Scientist: The target is PTS system transporter subunit IIA from Lactobacillaceae: MNNVANFVDVVTAFDIDADSKEEAIKAVITKLDAAGKLLDKEKFQADVFAREAELPTYIGFGFGLPHSQSDYVKDATIGIGKLTHPVEWNDGKKADFIFLIAVPYGGKENTHLKILANLSRLLMHDDFRDKLRSTSETEVRDLLMASQNPHRSE

The starting nanobody, numbered sequentially, is: DVQLVESGGGLVQPGGSLRLSCAASGDIDSINFAGWYRQAPGKQRELVATILDNGSADYADSVKGRFTISRDNAKNTVYLQMNSLRPEDTAVYYCNADIRPSSGSPGEYWGQGTLVTVSS

In silico complex, binder last:
């Protein structure tokens, strides 16, 4: 199993005051672009919305995982967004926490799938979700990076 | 107790199709996340397809457009439809799922693997 933590950057966007899923996703993408992770902000945004429109990326417990493998991503990055209030994500279910996954094409070993699988497994655990929701923006990056260690702390 | 049981592997010619099944047995409340992995001889195990409980699916580049992951929640079964098979698809295929039993804590489960051989 590859060590995803060594190849994935983390960018944070807390206190997002959005009224819709689309606004929330845009706010996280703006932070990714400001951090130099995107080659074309608008085209990457379109790729993420196209993927979300196939089926919503709601994973339960108030979490969304909007994502795209895209020509317009420079470096594989997870954008961690926390909203000030929940917004509609999937058929009446709301999310207030986002893991936006940005991965370039041509990456080795299907990095986007590895990130999705690892995050999905972490987010199924009550103790991890509780840590996420109680942690600060400066700490959440370290929490996720530690959880992506090749030994997968539990 | 809870087990994942794979079936549907076999020998097929290039360009052919196979459908793999992964049935979860036991007293199961839900399957939350599932994926298909494969391991070719001498290679590391790789994730080829994932599916969320609502059917939202994602694929490895090498199989996108040829493979389709799906699920039937009433049967607690996950499928991998493999079309346009190539010799490089030869591998043991494993299913993996996060399963919530009817009683007890959710856990990660693996199937035993099913061999797919693509050869002329």
């Amino acid at each position: 199993m590859n060590n995803v933590a060594n190849f994935v950057d983390v960018v944070t966007a807390f206190d997002i005051d959005a009224d819709s899923k689309e606004e929330a996703i845009k706010a996280v993408i703006t932070k990714l672009d400001a951090a130099g992770k995107l080659l074309d902000k608008e085209k990457f945004q379109a790729d993420v919305f196209a993927r979300e429109a196939e089926l919503p990326t709601y994973i339960g417990f108030g979490f969304g995982l909007p994502h795209s493998q895209s020509d317009y991503v420079k470096d594989a990055t997870i954008g961690i967004g926390k909203l000030t209030h929940p917004v509609e994500w999937n058929d009446g279910k709301k999310a207030d926490f986002i893991f936006l996954i940005a991965v370039p094409y041509g990456g080795k070993e299907n990095t986007h799938l590895k990130i999705l699988a690892n995050l999905s497994r972490l987010l199924m655990h009550d103790d991890f979700r509780d840590k996420l929701r109680s942690t600060s923006e400066t700490e959440v990056r370290d929490l996720l990076m530690a959880s992506q260690n090749p030994h997968r702390s539990e | 107790d809870v087990q994942l049981v794979e079936s549907g592997g076999g020998l097929v010619q290039p360009g052919g199709s196979l459908r793999l099944s992964c049935a979860a047995s036991g007293d199961i409340d839900s399957i939350n996340f599932a994926g298909w992995y494969r391991q070719a001889p001498g290679k590391q195990r790789e994730l080829v397809a994932t599916i969320l409980d609502n059917g939202s699916a994602d694929y490895a580049d090498s199989v996108k457009g040829r493979f389709t992951i799906s699920r039937d929640n009433a049967k607690n079964t996950v499928y991998l439809q493999m079309n346009s098979l190539r010799p490089e698809d030869t591998a043991v295929y494993y299913c993996n799922a996060d399963i919530r039993p009817s009683s007890g804590s959710p856990g990660e489960y693996w199937g035993q693997g099913t061999l797919v051989t693509v050869s002329s």

Colleague: The structures and binding effects here are a model's plausible guesses, not measurements.

Scientist: What does leucine in place of the binder's Glu108, in CDR3, do?

Colleague: Glu108 has no dependable contacts, since the starting design, our reference, has no reliable placement on the target. The edit is predicted to be damaging. The variant's position is also uncertain, so contacts cannot say why.

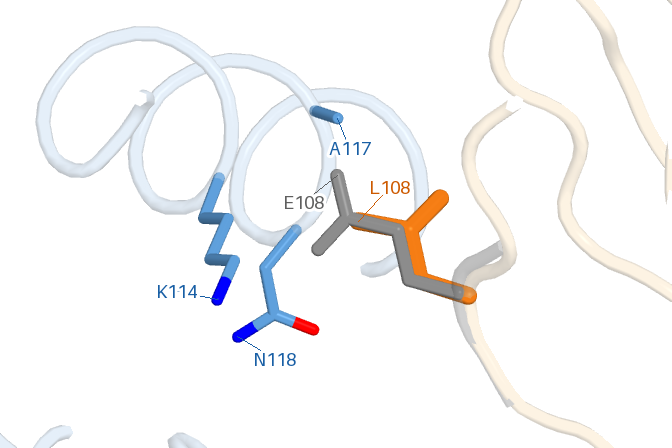
Leucine in place of Glu108 near target Lys114, Ala117 and Asn118, with the old side chain gray, the new one orange and target residues blue. Throughout, dashed lines are the polar contacts of just the one model drawn; the text follows the consensus of the predictions, so the two can differ.

Scientist: And tyrosine in place of Phe33 in CDR1, with threonine in place of Ser56 in CDR2?

Colleague: Neither original residue has a known partner. The pair is disfavored by the calculation. Both edits are chemically modest, and the binder still finds no convincing position.

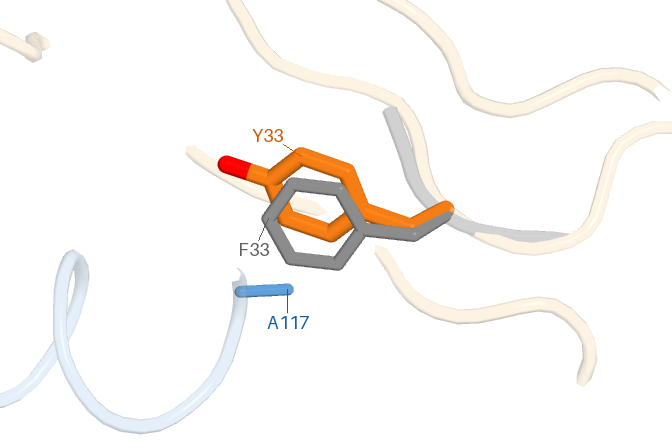
Tyrosine in place of Phe33, with target Ala117.

Scientist: What about methionine in place of Asn32 in CDR1 and aspartate in place of Gly107 in CDR3?

Colleague: Again there are no established contacts to lose. This variant is expected to be a far stronger binder and becomes the reference. It takes a definite position, with Met32 against target Phe61 and Met124, and Asp107 grazing Met124. A greasy side chain probably suits that hydrophobic patch better than an amide, though either edit could be responsible.

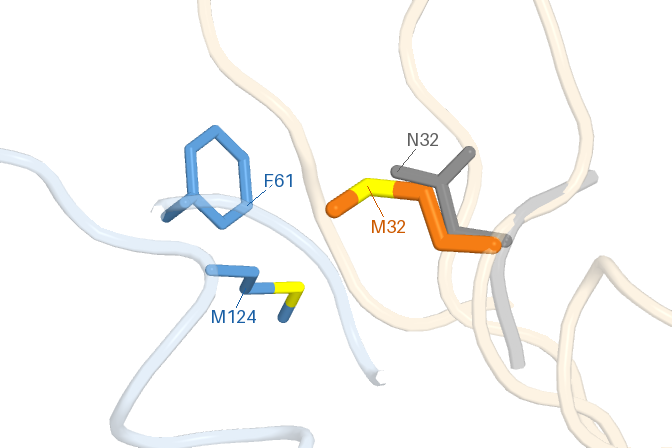
Methionine in place of Asn32, with target Phe61 and Met124.

Scientist: Asp107 only grazes the target's Met124. What happens with arginine in place of Asp107?

Colleague: That is predicted to be very damaging. Arg107 forms a salt bridge with target Glu154, binder Tyr37 gains a hydrogen bond to target Arg121, and a backbone bond to target Asn110 passes from binder Leu47 to Asp61. The new bonds don't explain the loss, but a positive charge may sit poorly in a loop so near Arg121.

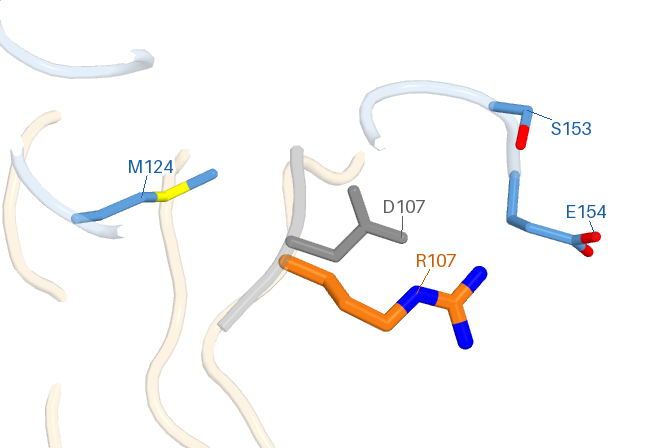
Arginine in place of Asp107, with target Met124, Ser153 and Glu154.

Scientist: Suppose we put leucine in place of Phe33 and, in CDR2, isoleucine in place of Gly55.

Colleague: Phe33 rests on Leu116, Ala117 and Ser120 of a target helix, while Gly55 brushes target Leu55. The calculation strongly disfavors this variant, and its placement becomes unreliable. Leucine may cover the helix less well than a ring, or isoleucine may strain a turn that needs glycine's flexibility.

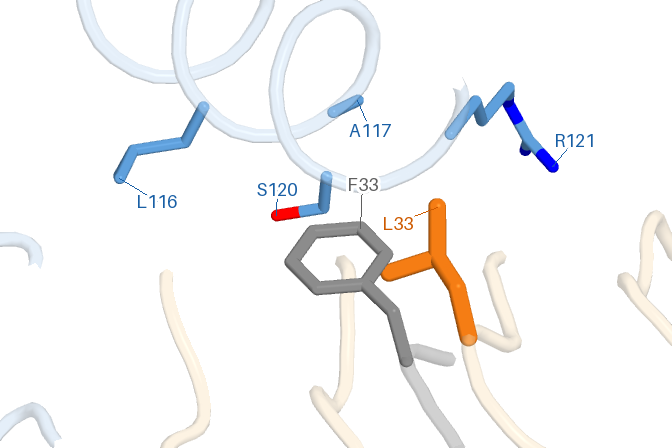
Leucine in place of Phe33, with target Leu116, Ala117, Ser120 and Arg121.

Scientist: Those helix contacts come from Phe33, and the light touch on Met124 from Asp107. How about methionine in place of Phe33 with phenylalanine in place of Asp107?

Colleague: The result is expected to be a much weaker binder. Met33 lies on target Ala117, Ser120 and Arg121 but misses Leu116, and Phe107 finds no lasting partner. Binder Leu52 leaves target Thr57, and the bond to Asn110 again moves to Asp61. Losing either the ring or the negative charge could account for it.

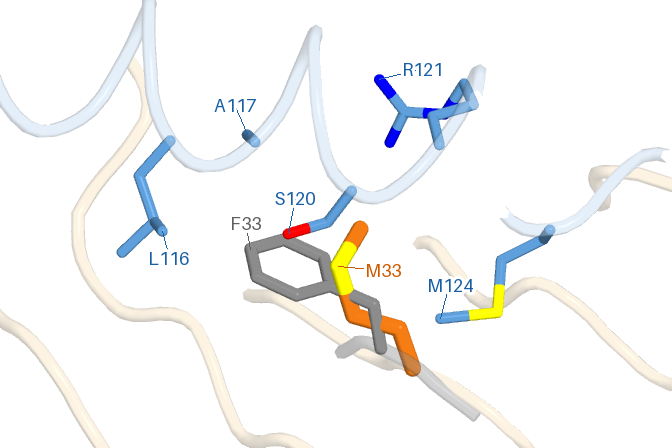
Methionine in place of Phe33, with target Leu116, Ala117, Ser120 and Arg121.

Scientist: Take lysine in place of Ser56, with two CDR3 edits: glutamate in place of Asp98 and serine in place of Pro106.

Colleague: Ser56 hydrogen-bonds to target Arg51 and the backbone of Leu55, also leaning on that leucine. Asp98 bonds to target Ser120 and, like Pro106, touches Met124. The combination is predicted to be severely damaging, leaving no trustworthy arrangement. Lysine beside Arg51 may be repelled, but all the edits disturb existing contacts.

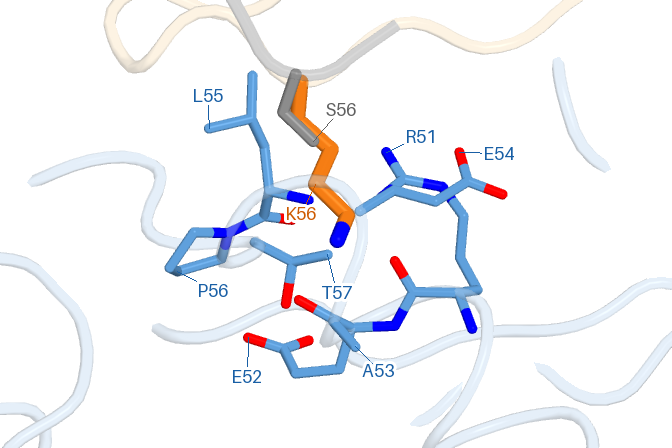
Lysine in place of Ser56, with target residues from Arg51 to Thr57.

Scientist: Within CDR2, what of tyrosine in place of Asp53, asparagine in place of Ser56 and phenylalanine in place of Tyr59?

Colleague: Asp53 skims target Tyr58, Ser56 holds Arg51 and Leu55, and Tyr59 has a backbone hydrogen bond to target His112. This variant is disfavored. Tyr53 gains bonds to the target backbone at Ile59 and Gly60, and Asn56 at Pro56. However, those to Arg51 and His112 disappear, and binder Phe33 slides from Leu116 and Ser120 toward Arg121. The losses apparently outweigh the gains.

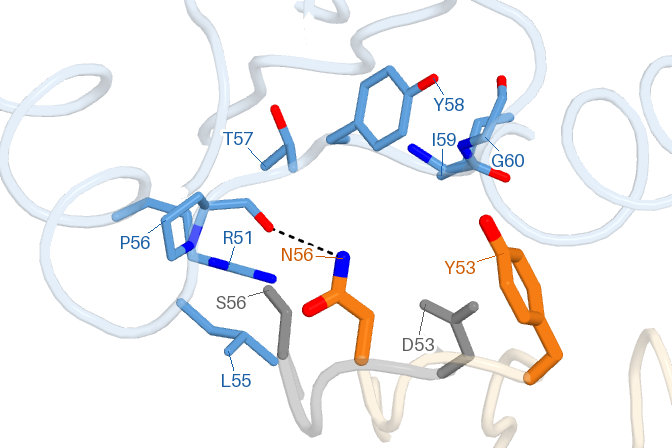
Asparagine in place of Ser56 and tyrosine in place of Asp53, with target Arg51 and the Leu55 to Gly60 stretch.

Scientist: And glutamate in place of Ala57 in CDR2, with isoleucine in place of Asp98?

Colleague: Ala57 bonds through its backbone to target Arg51, and Asp98 engages Ser120 and Met124. The calculation disfavors the pair heavily and can no longer place the binder with confidence. Isoleucine cannot reproduce aspartate's hydrogen bond, and glutamate may be too bulky at 57 despite its complementary charge.

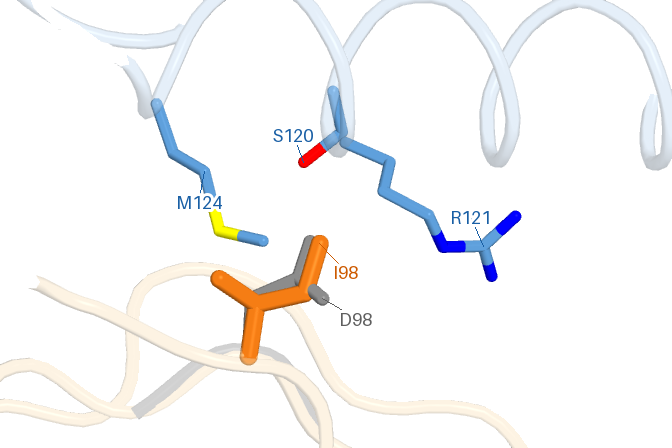
Isoleucine in place of Asp98, with target Ser120, Arg121 and Met124.

Scientist: Consider tyrosine in place of Asn54 in CDR2, glutamate in place of Asp98, and tyrosine in place of Arg100 in CDR3.

Colleague: Asn54 bonds to the backbone of target Pro56, Asp98 bonds to Ser120, and Arg100 just reaches Phe61. This is expected to be a far weaker binder. It shifts, with Tyr54 on target Tyr58 and Lys93, Tyr100 lacking a steady partner, and binder Glu108 no longer resting on Arg121. Glu98 keeps Met124 but loses Ser120, suggesting that length matters there as well as charge, though the edit isn't isolated.

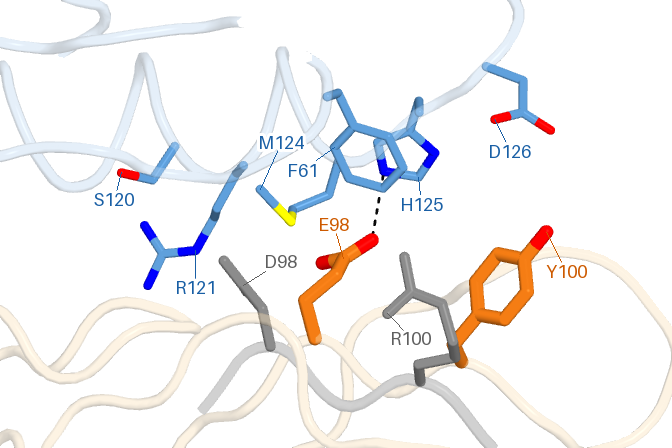
Glutamate in place of Asp98 and tyrosine in place of Arg100, with target Phe61, Ser120, Arg121 and Met124.

Scientist: Ala57 has that backbone bond to the target's Arg51. What does serine in place of Ala57 do alone?

Colleague: It is predicted to be tolerated, with essentially no change, and the reference stays. Ser57 meets Arg51 only lightly. Another small residue seems to fit, and that particular bond may be dispensable.

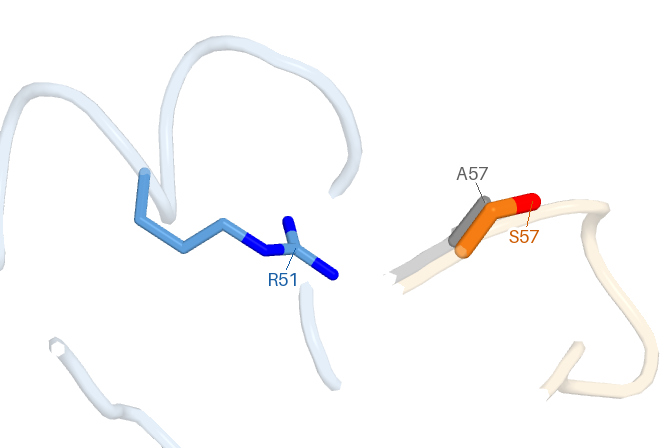
Serine in place of Ala57, with target Arg51.

Scientist: Met32 lies against the target's Phe61 and Met124. How does phenylalanine in place of Met32 fare?

Colleague: It is favored by the calculation and gives us a new reference. Phe32 touches the same partners, so the gain probably reflects fit: a flat, rigid ring may fill the patch better than flexible methionine.

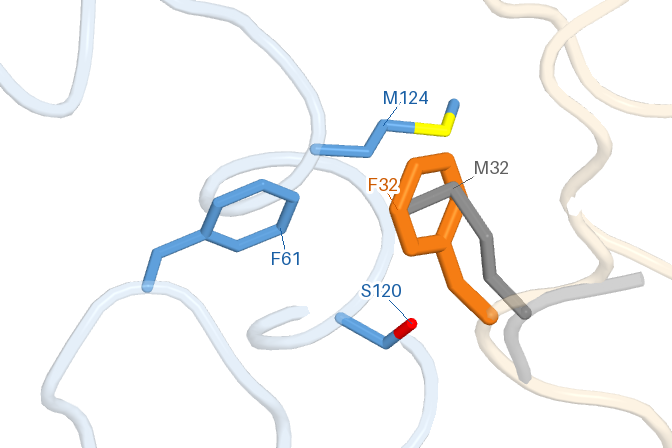
Phenylalanine in place of Met32, with target Phe61, Ser120 and Met124.

Scientist: What about tyrosine in place of Asp29 in CDR1, plus threonine in place of Ser105 and aspartate in place of Glu108 in CDR3?

Colleague: Asp29 and Ser105 have no stable contacts, while Glu108 lies against target Arg121 in a salt bridge. The set is predicted to be advantageous, and all three edits enter the reference. Tyr29 stays free, Thr105 brushes target His125, and Asp108 keeps the bridge. Binder Phe32 now also reaches Ile59, Ser120 and Leu123. Closer seating of that ring may explain the gain, but no single edit can be credited.

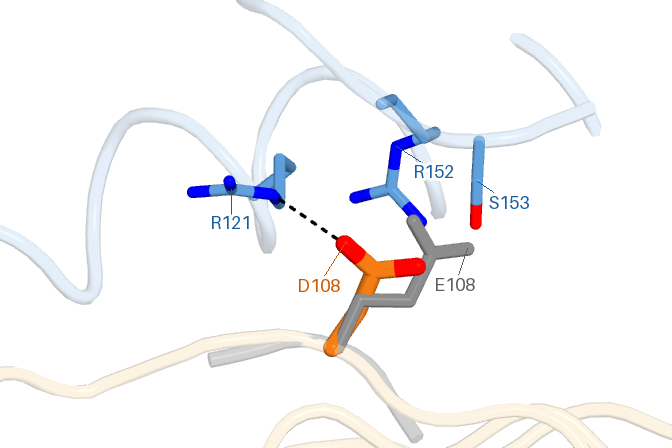
Aspartate in place of Glu108, with target Arg121, Arg152 and Ser153.

Scientist: In CDR2, what follows from leucine in place of Thr50 and alanine in place of Tyr59?

Colleague: Thr50 sits on target Leu113, and Tyr59 makes the backbone bond to His112. The pair is predicted to be highly damaging. Leu50 adds target Ala117, but Ala59 merely skims Leu113 and the binder moves, pulling Phe33 off Leu116 and Leu52 off target Thr57 and Ile59. The larger leucine may wedge the surfaces apart, or the tyrosine may have supported the loop.

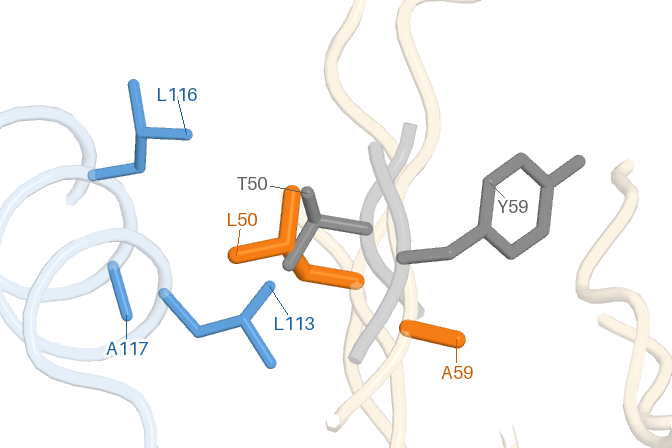
Leucine in place of Thr50 and alanine in place of Tyr59, with target Leu113, Leu116 and Ala117.

Scientist: How about tryptophan in place of Phe32, isoleucine in place of Tyr59 and methionine in place of Asp98?

Colleague: Phe32 nestles among target Ile59, Phe61, Ser120, Leu123 and Met124, while Tyr59 bonds to His112 and Asp98 to Ser120. The calculation strongly disfavors the variant and finds no credible placement. Tryptophan may overfill the patch, although the other edits also alter hydrogen-bonding residues.

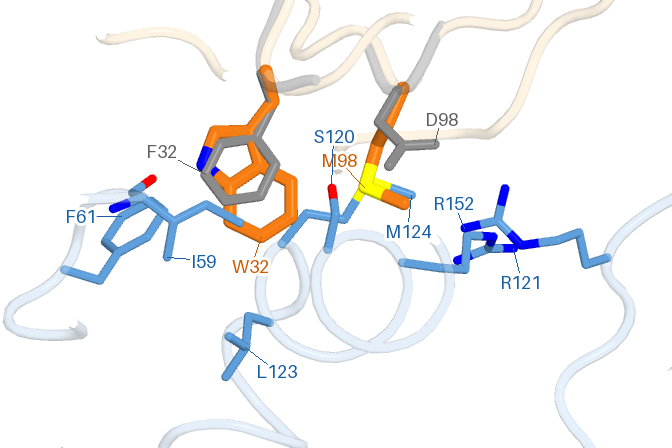
Tryptophan in place of Phe32 and methionine in place of Asp98, with target Ile59, Phe61, Ser120, Leu123 and Met124.

Scientist: And leucine in place of Phe32, with arginine in place of Ser56?

Colleague: Phe32 fills that same patch, and Ser56 bonds to target Arg51 and the Leu55 backbone. This is expected to be a much weaker binder. It repositions, leaving Leu32 on target His125 and drawing Phe33 off Leu116 and Ser120. Arg56 reaches target Pro56 and Ile59 but comes close to Arg51. Charge repulsion and the vacated patch are both plausible causes.

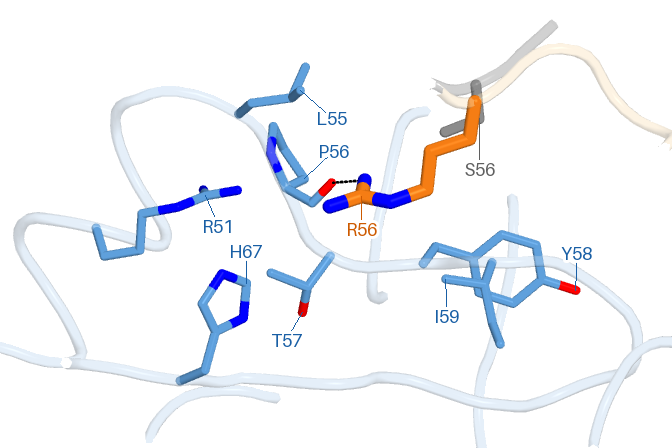
Arginine in place of Ser56, with target Arg51, Leu55, Pro56 and Ile59.

Scientist: Which design is best overall?

Colleague: The reference carrying Tyr29, Phe32, Thr105, Asp107 and Asp108, expected to be a far stronger binder than the start: DVQLVESGGGLVQPGGSLRLSCAASGDIYSIFFAGWYRQAPGKQRELVATILDNGSADYADSVKGRFTISRDNAKNTVYLQMNSLRPEDTAVYYCNADIRPSSGTPDDYWGQGTLVTVSS

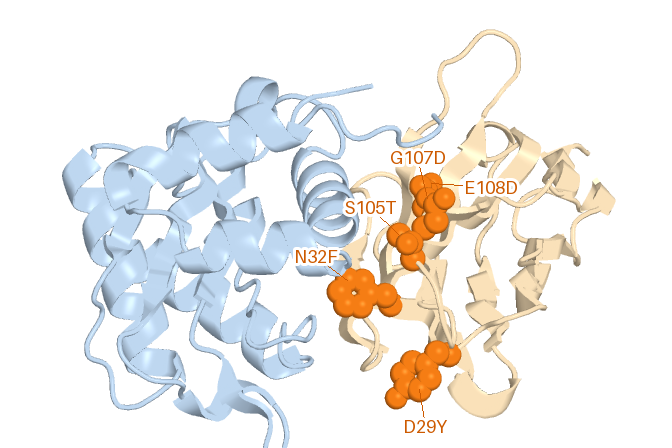
The whole final complex, with the target pale blue, the binder pale orange and side chains that differ from the start as orange spheres.

Scientist: So what does this target want from a binder?

Colleague: The predictions favor phenylalanine at binder position 32, in the patch around target Phe61 and Met124, and another at 33 against the Leu116 to Ser120 helix. They favor an acidic CDR3, with Asp107 and Asp108 forming salt bridges to target Arg121 and Asp98 bonding to Ser120.

In CDR2 they favor small residues at 56 and 57 beside target Arg51, which also pairs with binder Asp58. Thr50 on target Leu113, Leu52 on Thr57 and Ile59, and Tyr59 at His112 extend the interface, aided by framework residues Leu47, Asp61 and Trp110.

They argue against arginine at 107, positive charge at 56, and replacing Phe33, Tyr59 or Asp98, though all but the first warning rest on combined edits. A new contact seems to be worth little if it unseats the two phenylalanines.